The target is the pilus retraction motor protein from Cupriavidus.

Target sequence: MNLLLDTHIALRALYDPGALSQAATALLQSLEHELLVSDASIWEVAIKHAKRPADIQAPPQEFHADLLAAGWTIAPISTAAVLGTHALPPIHGDPFDRLLIAQAQAQDLHLVSADQMIAQYQPALGTPERILVV

Starting minibinder sequence: MIDDLHREYVRLARELQRLRRRRDDDDDEFKRAARLLNRFSRDFARRARRSLDAEELRALIEQIEEAAGREYALSMVFAIRKVMKEAA

Computed backbone of the complex, before any changes:
Amino acid sequence: MNLLLDTHIALRALYDPGALSQAATALLQSLEHELLVSDASIWEVAIKHAKRPADIQAPPQEFHADLLAAGWTIAPISTAAVLGTHALPPIHGDPFDRLLIAQAQAQDLHLVSADQMIAQYQPALGTPERILVV
Amino acid sequence: MIDDLHREYVRLARELQRLRRRRDDDDDEFKRAARLLNRFSRDFARRARRSLDAEELRALIEQIEEAAGREYALSMVFAIRKVMKEAA
């Protein structure tokens, strides 16, 4: 599968792997999956680091270098993904999560998240199942 | 061969863990150990990727997790992923 990691999963995998669930660890350890991180997650890290650097594990330039060194793929944001956020139900207000969900749909990826609330978007995405809650 | 590399990887990982816990020790000793592990990890990843099939690689990663912990198992997976990207 092509796994799009949400920002929190990506940060834990690089900087705090002991905090990952067993299910998340099993997915990340499998070499059968391609691991991707969105430009949206890099942007989220940049915003959070500029606002409160103590609240985030790394500055954005370091996060970018580290995901490449881990052999992960950067997934560019497409216009289709951006437009797709408008079609999503108003389940929660996090614009980064909504963009990641729309990107997974538009780019044929599976979004990996630990947030059970994100699973509520799955009915609006139809088939195949796009959201893997770990 | 792969068994020897596995044992050496685990030994180096445990040495680096020991040095990190002592942080008051010479930064040069920690840095030297970290560079050695990083260089060894790349060489090990290349050999493992060429010599082992997917199930054997999975078993190897599980053995590293058991012997040295999740951090070093994931680090080896990431090293193998990087080698795979370089080959593409």

Every structure and every verdict on binding here comes from computation, and none has been measured in an experiment.

Our first design makes the mutation A73→V in the binder's fourth helix, and it is predicted to bind worse than the start. Alanine only grazes the target's Q29, whereas valine rests against it, and the binder's E71 gains contact with target G18. Added contacts don't explain a loss, though valine's branched side chain may suit a helix less well. The starting design remains the running best.

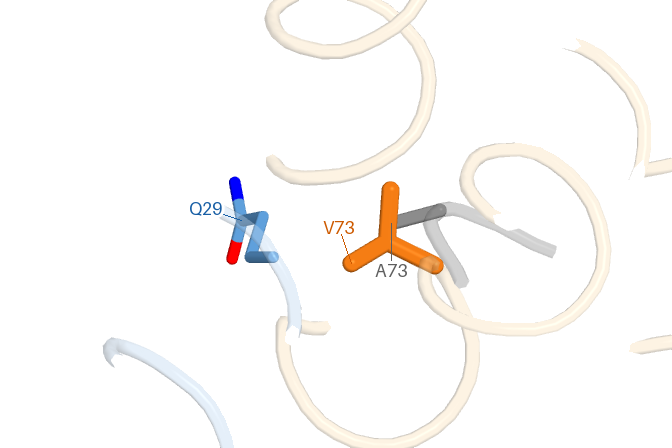
A73→V beside target Q29, with the old side chain in gray, the new one in orange and the target's residue in blue. In every panel, a dashed line is a polar contact in that particular model; some don't hold up in repeat predictions, and the text doesn't count them.

Next door, L74→A is predicted to bind far worse. The leucine lies against the target's L28 and Q29, and with alanine the binder has no reliable placement. A methyl group probably cannot fill the space that leucine covers.

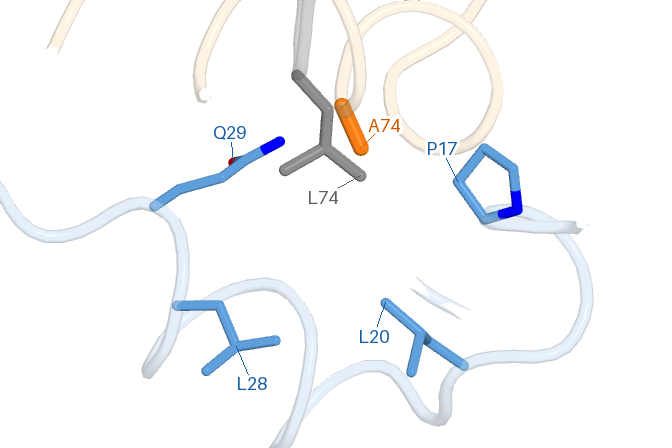
L74→A with target P17, L20, L28 and Q29.

Further along that helix, R81→D also makes predicted binding far worse. The arginine hydrogen bonds to the target backbone at L28, S30 and H33 and leans on target L31. Aspartate is short and cannot donate to backbone carbonyls, which may be why no dependable complex emerges.

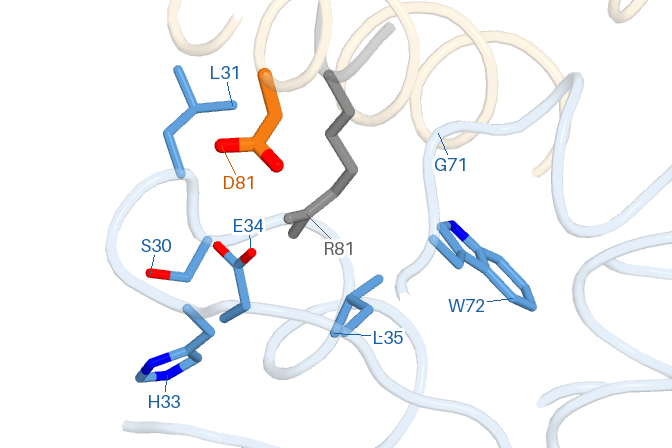
R81→D among target S30, L31, H33, E34 and L35.

With R70→F, near the start of the fourth helix, the design is predicted to bind much worse. This arginine merely brushes the target's Q22 and T25, yet phenylalanine leaves the binding mode uncertain. Such light contacts explain little; perhaps a rigid ring fits poorly beside these polar residues.

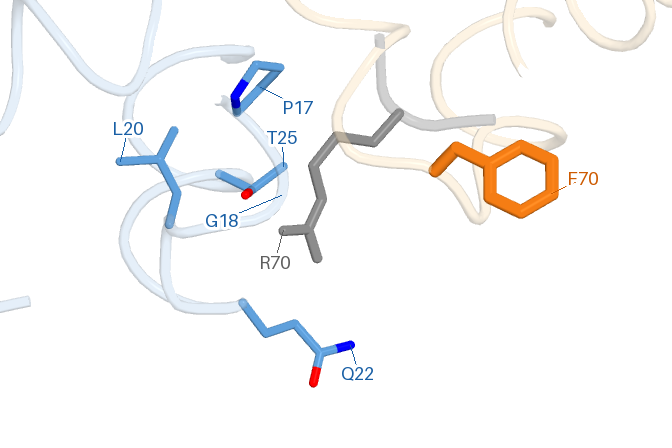
R70→F near target P17, G18, L20, Q22 and T25.

Back at binder position 81, R81→F is predicted to bind far worse, and the binder cannot be placed with confidence. Phenylalanine offers bulk but none of arginine's hydrogen bonds to the target backbone. Taken with the aspartate result, this suggests that the position needs a long hydrogen bond donor.

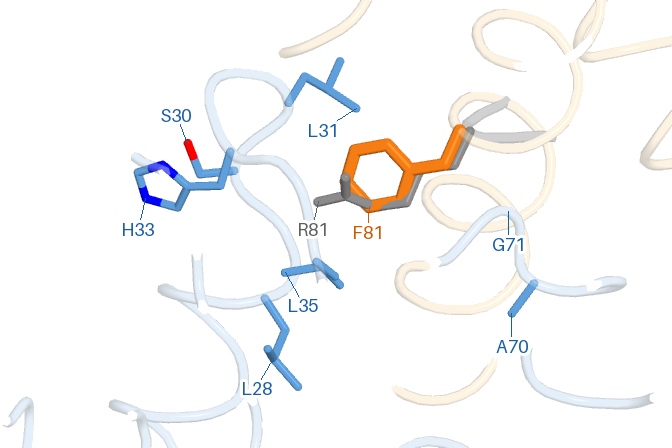
R81→F with target L28, S30, L31, H33 and L35.

Now to the second helix, where A34→I is predicted to bind better. Alanine has no lasting contact with the target, while isoleucine reaches its Y15 and P17, whose rings plausibly welcome a larger nonpolar neighbour. The binder's E71 also picks up target G18. We carry this mutation forward in the running best.

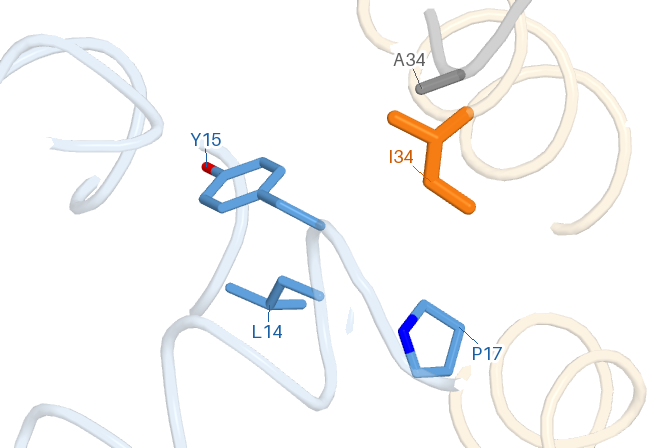
A34→I with target L14, Y15 and P17, the old binder overlaid on the new pose.

On that background, K85→A in the fourth helix is predicted to bind far worse. The lysine forms a salt bridge with the target's E34 and a hydrogen bond to the backbone of its G71. Alanine can make neither, and the pose becomes unreliable, so these polar links probably anchor the end of the helix.

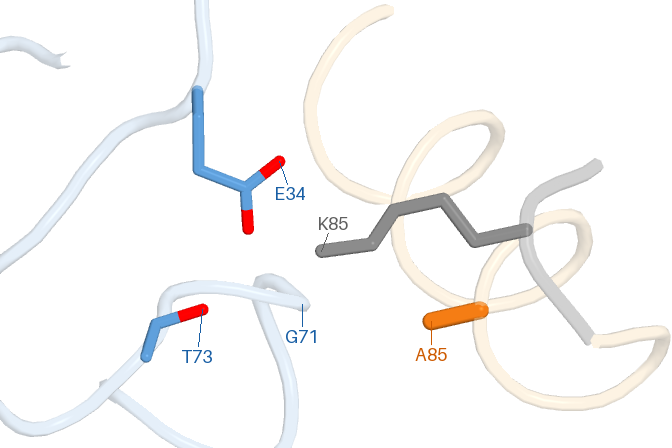
K85→A with target E34, G71 and T73.

A charge reversal early in the fourth helix, E71→K, gives far worse predicted binding. Glutamate sits against the target's P17 and G18; lysine keeps only P17. New contacts appear with target T25, L31 and G71, but the binder's R20 loses its salt bridge to target D16 and its contact with G18 and A19. That indirect loss may outweigh the gains.

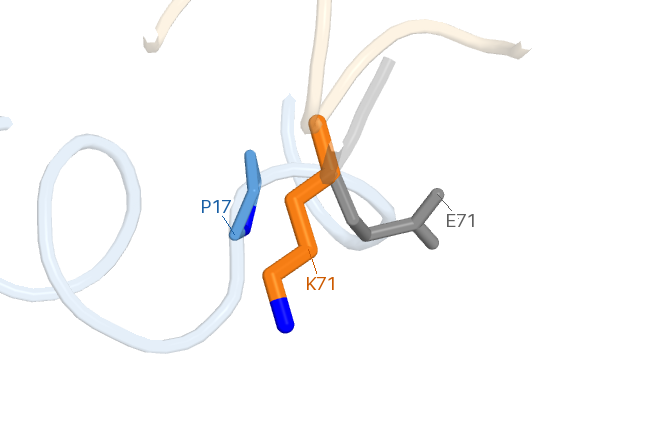
E71→K beside target P17, with the old binder superimposed on the new pose.

In the first helix, R20→K is predicted to bind much worse than the running best. Arginine pairs with the target's D16 and lies along G18 and A19, while lysine holds no steady contact, although binder F78 gains target L28. The charge is unchanged, so arginine's reach and broad, flat tip seem to be what count.

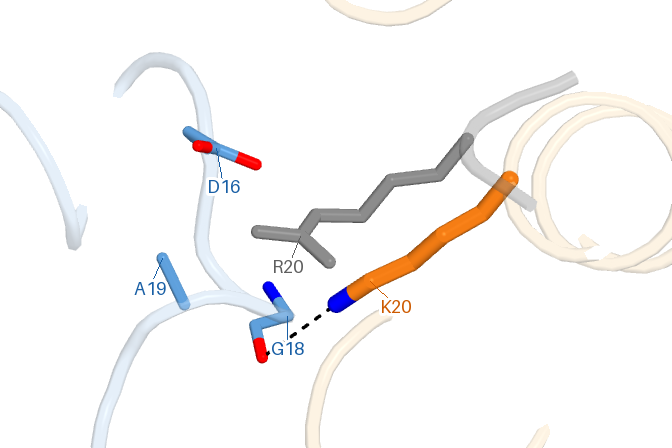
R20→K with target D16, G18 and A19.

The design with V77→L, in the middle of the fourth helix, is predicted to bind far worse. Valine nestles against the target's Q29, and leucine yields no trustworthy arrangement of the two chains. The space may be too tight for a longer side chain.

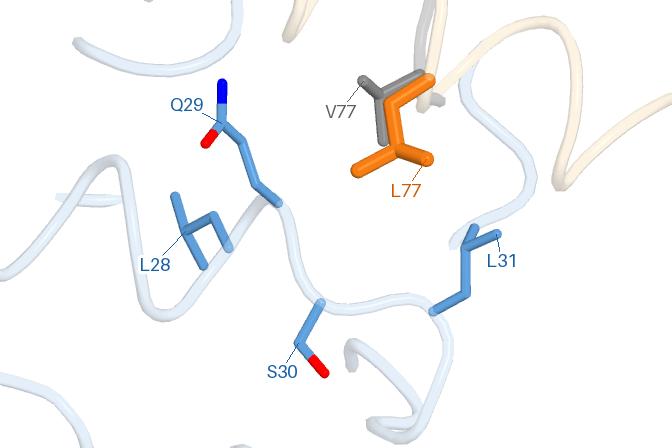
V77→L with target L28, Q29, S30 and L31.

For K82→F, on the same helix, the prediction is worse binding. Lysine hydrogen bonds to the backbone of the target's L68 and touches its G71, whereas phenylalanine lies against target L68 and A69. Binder K85 gains packing against target G71, but binder R35 loses its hydrogen bond to the backbone of target Q57. The new packing apparently fails to repay the lost polar contacts.

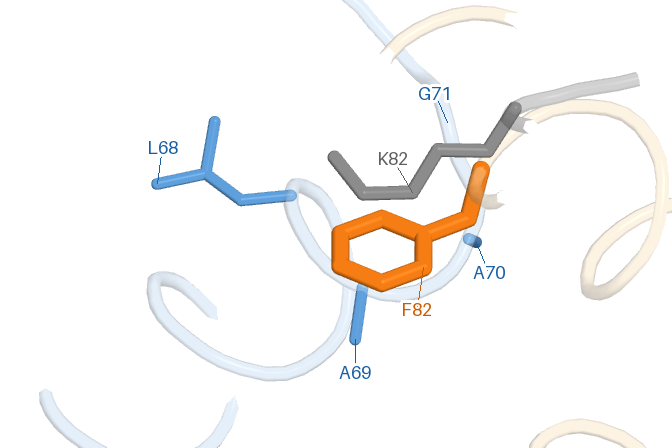
K82→F with target L68, A69, A70 and G71.

One turn back, F78→L is predicted to bind far worse. The phenylalanine occupies a nonpolar patch formed by the target's A13, L35, A70 and W72. Leucine is also hydrophobic, yet it leaves the binder's position in doubt, suggesting that the patch needs the ring's size and shape.

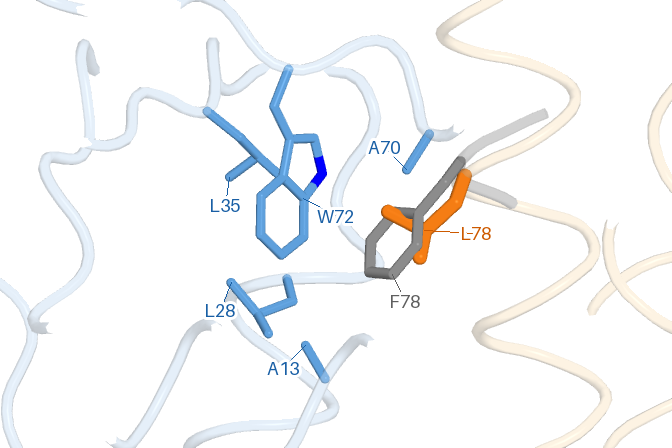
F78→L among target A13, L28, L35, A70 and W72.

In a binder loop, D25→S is predicted to bind better. Neither residue keeps in contact with the target. Elsewhere, binder I61 comes to rest on target L31 as binder R81 leaves it, a swap that doesn't clearly explain the gain. The running best now carries A34→I/D25→S.

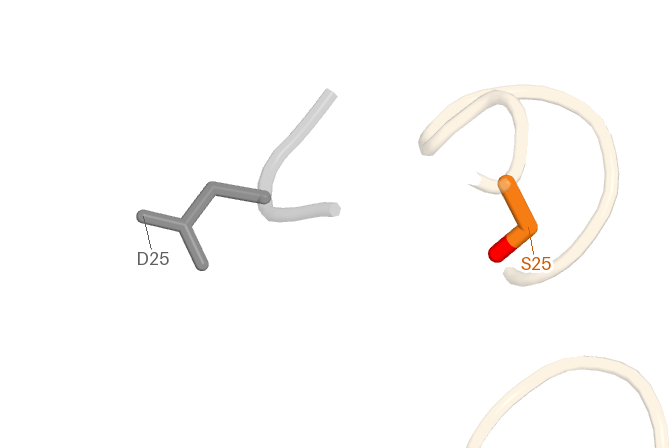
D25→S with the old binder overlaid on the new pose and no target residue near enough to draw.

Returning to binder position 70, R70→P gives better predicted binding. In the running best, arginine touches the target's A26 and hydrogen bonds to its Q29; proline sits against target T25 instead. Binder R58 gains a salt bridge to target E32 and binder R81 regains target L31, while binder K82 loses its bond to the backbone of target L68. Proline is often tolerated at the start of a helix, and its compact ring may fit where phenylalanine's does not. We keep it, making the running best A34→I/D25→S/R70→P.

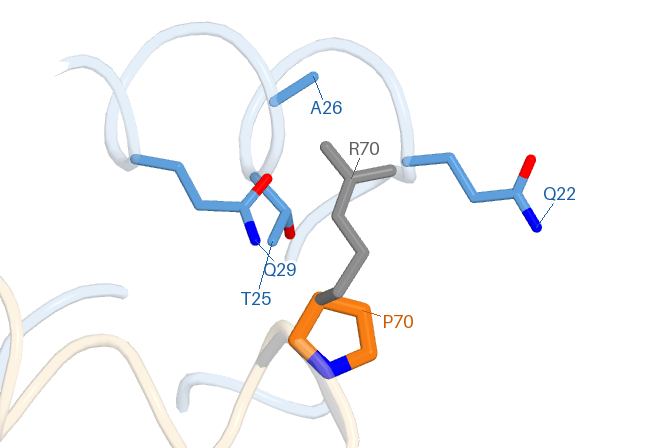
R70→P with target Q22, T25, A26 and Q29.

On this new background, E71→K is predicted to bind about as well as the running best. Lysine now retains the target's P17 and G18, reaches T25 and hydrogen bonds to the backbone of L20. Among other gains, binder R42 pairs with target D66. Binder R20 keeps its contacts this time, which may explain why the same mutation costs so much less. With no clear advantage, it is not carried forward.

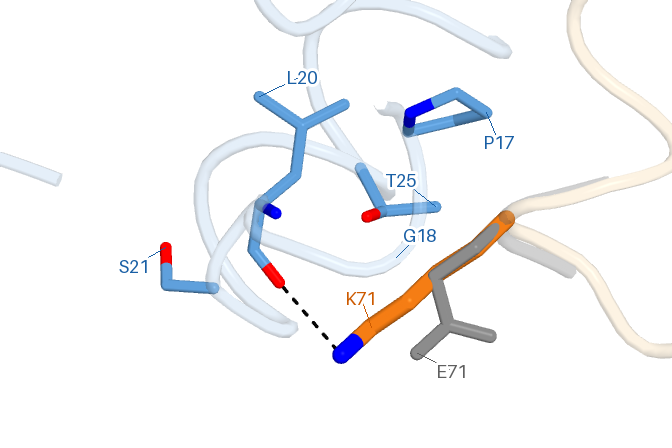
E71→K with target P17, G18, L20, S21 and T25.

At the neighbouring position, Y72→A is predicted to bind far worse. Tyrosine covers the target's P17 and G18, and alanine holds neither. Binder I34 also loses target Y15 and P17, and binder R20 loses G18, despite gains further down the helix at binder I80 and R81. The tyrosine appears to support this whole side of the interface.

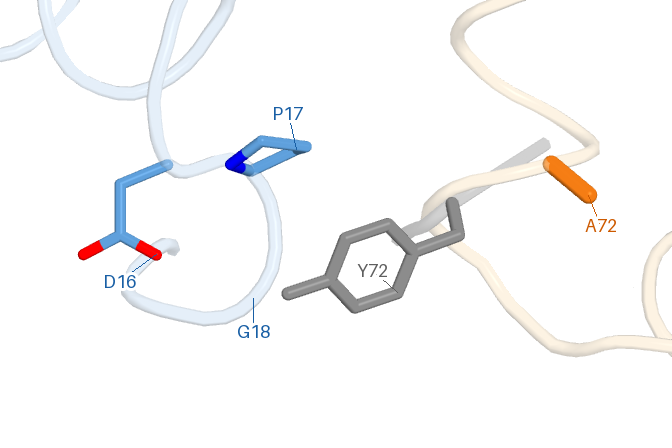
Y72→A with target D16, P17 and G18.

With E71→W, predicted binding is much worse. Glutamate's contact with the target's P17 and G18 gives way to a complex with no well-defined arrangement. Since lysine is tolerated on this background, tryptophan's rigid bulk is a likelier cause than the loss of negative charge.

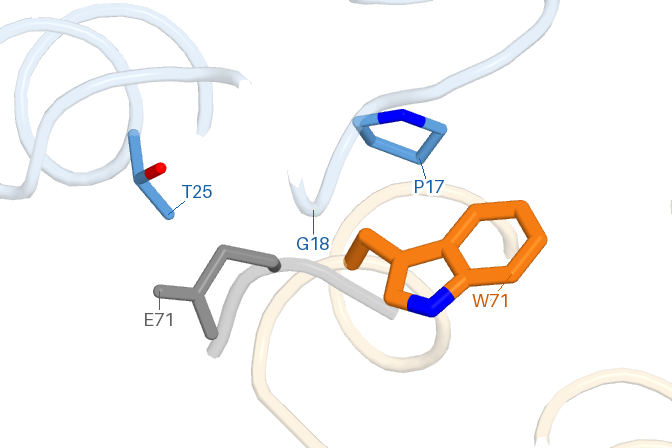
E71→W with target P17, G18 and T25.

The best design overall is therefore A34→I/D25→S/R70→P. It is predicted to bind far better than the start, and its interface is modelled with confidence.

Final sequence: MIDDLHREYVRLARELQRLRRRRDSDDDEFKRAIRLLNRFSRDFARRARRSLDAEELRALIEQIEEAAGPEYALSMVFAIRKVMKEAA

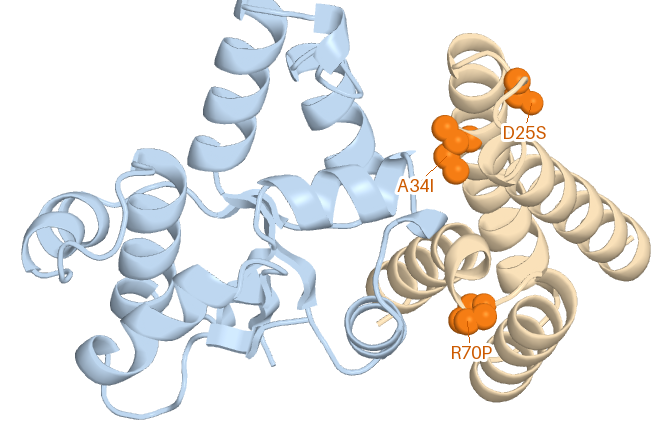
The final complex, with the target in pale blue, the binder in pale orange and the side chains of A34→I/D25→S/R70→P as orange spheres.

So what does this target want from a binder? The predictions favor a fourth helix with closely fitted nonpolar side chains: an aromatic F78 on the target's A13, L35, A70 and W72, L74 against its L28 and Q29, and a compact V77 beside its Q29. They also favor long, positively charged residues nearby, with binder R81 bonding to the target backbone, K85 pairing with target E34, and K82 lying against target G71.

Around the target's Y15 to G18, the predictions favor arginine at binder position 20 to meet target D16, a larger nonpolar residue such as isoleucine at 34, tyrosine at 72, and a flexible polar side chain at 71. Proline suits binder position 70, and serine at 25 helps for reasons the contacts leave open.

They argue against trimming binder L74, Y72 or K85 to alanine, adding bulk at 73 or 77, placing aromatic rings at 70, 71, 81 or 82, and reversing the charge at 81. Even conservative swaps such as R20→K and F78→L carry a large predicted cost, so reach and shape seem to matter here as much as chemical class.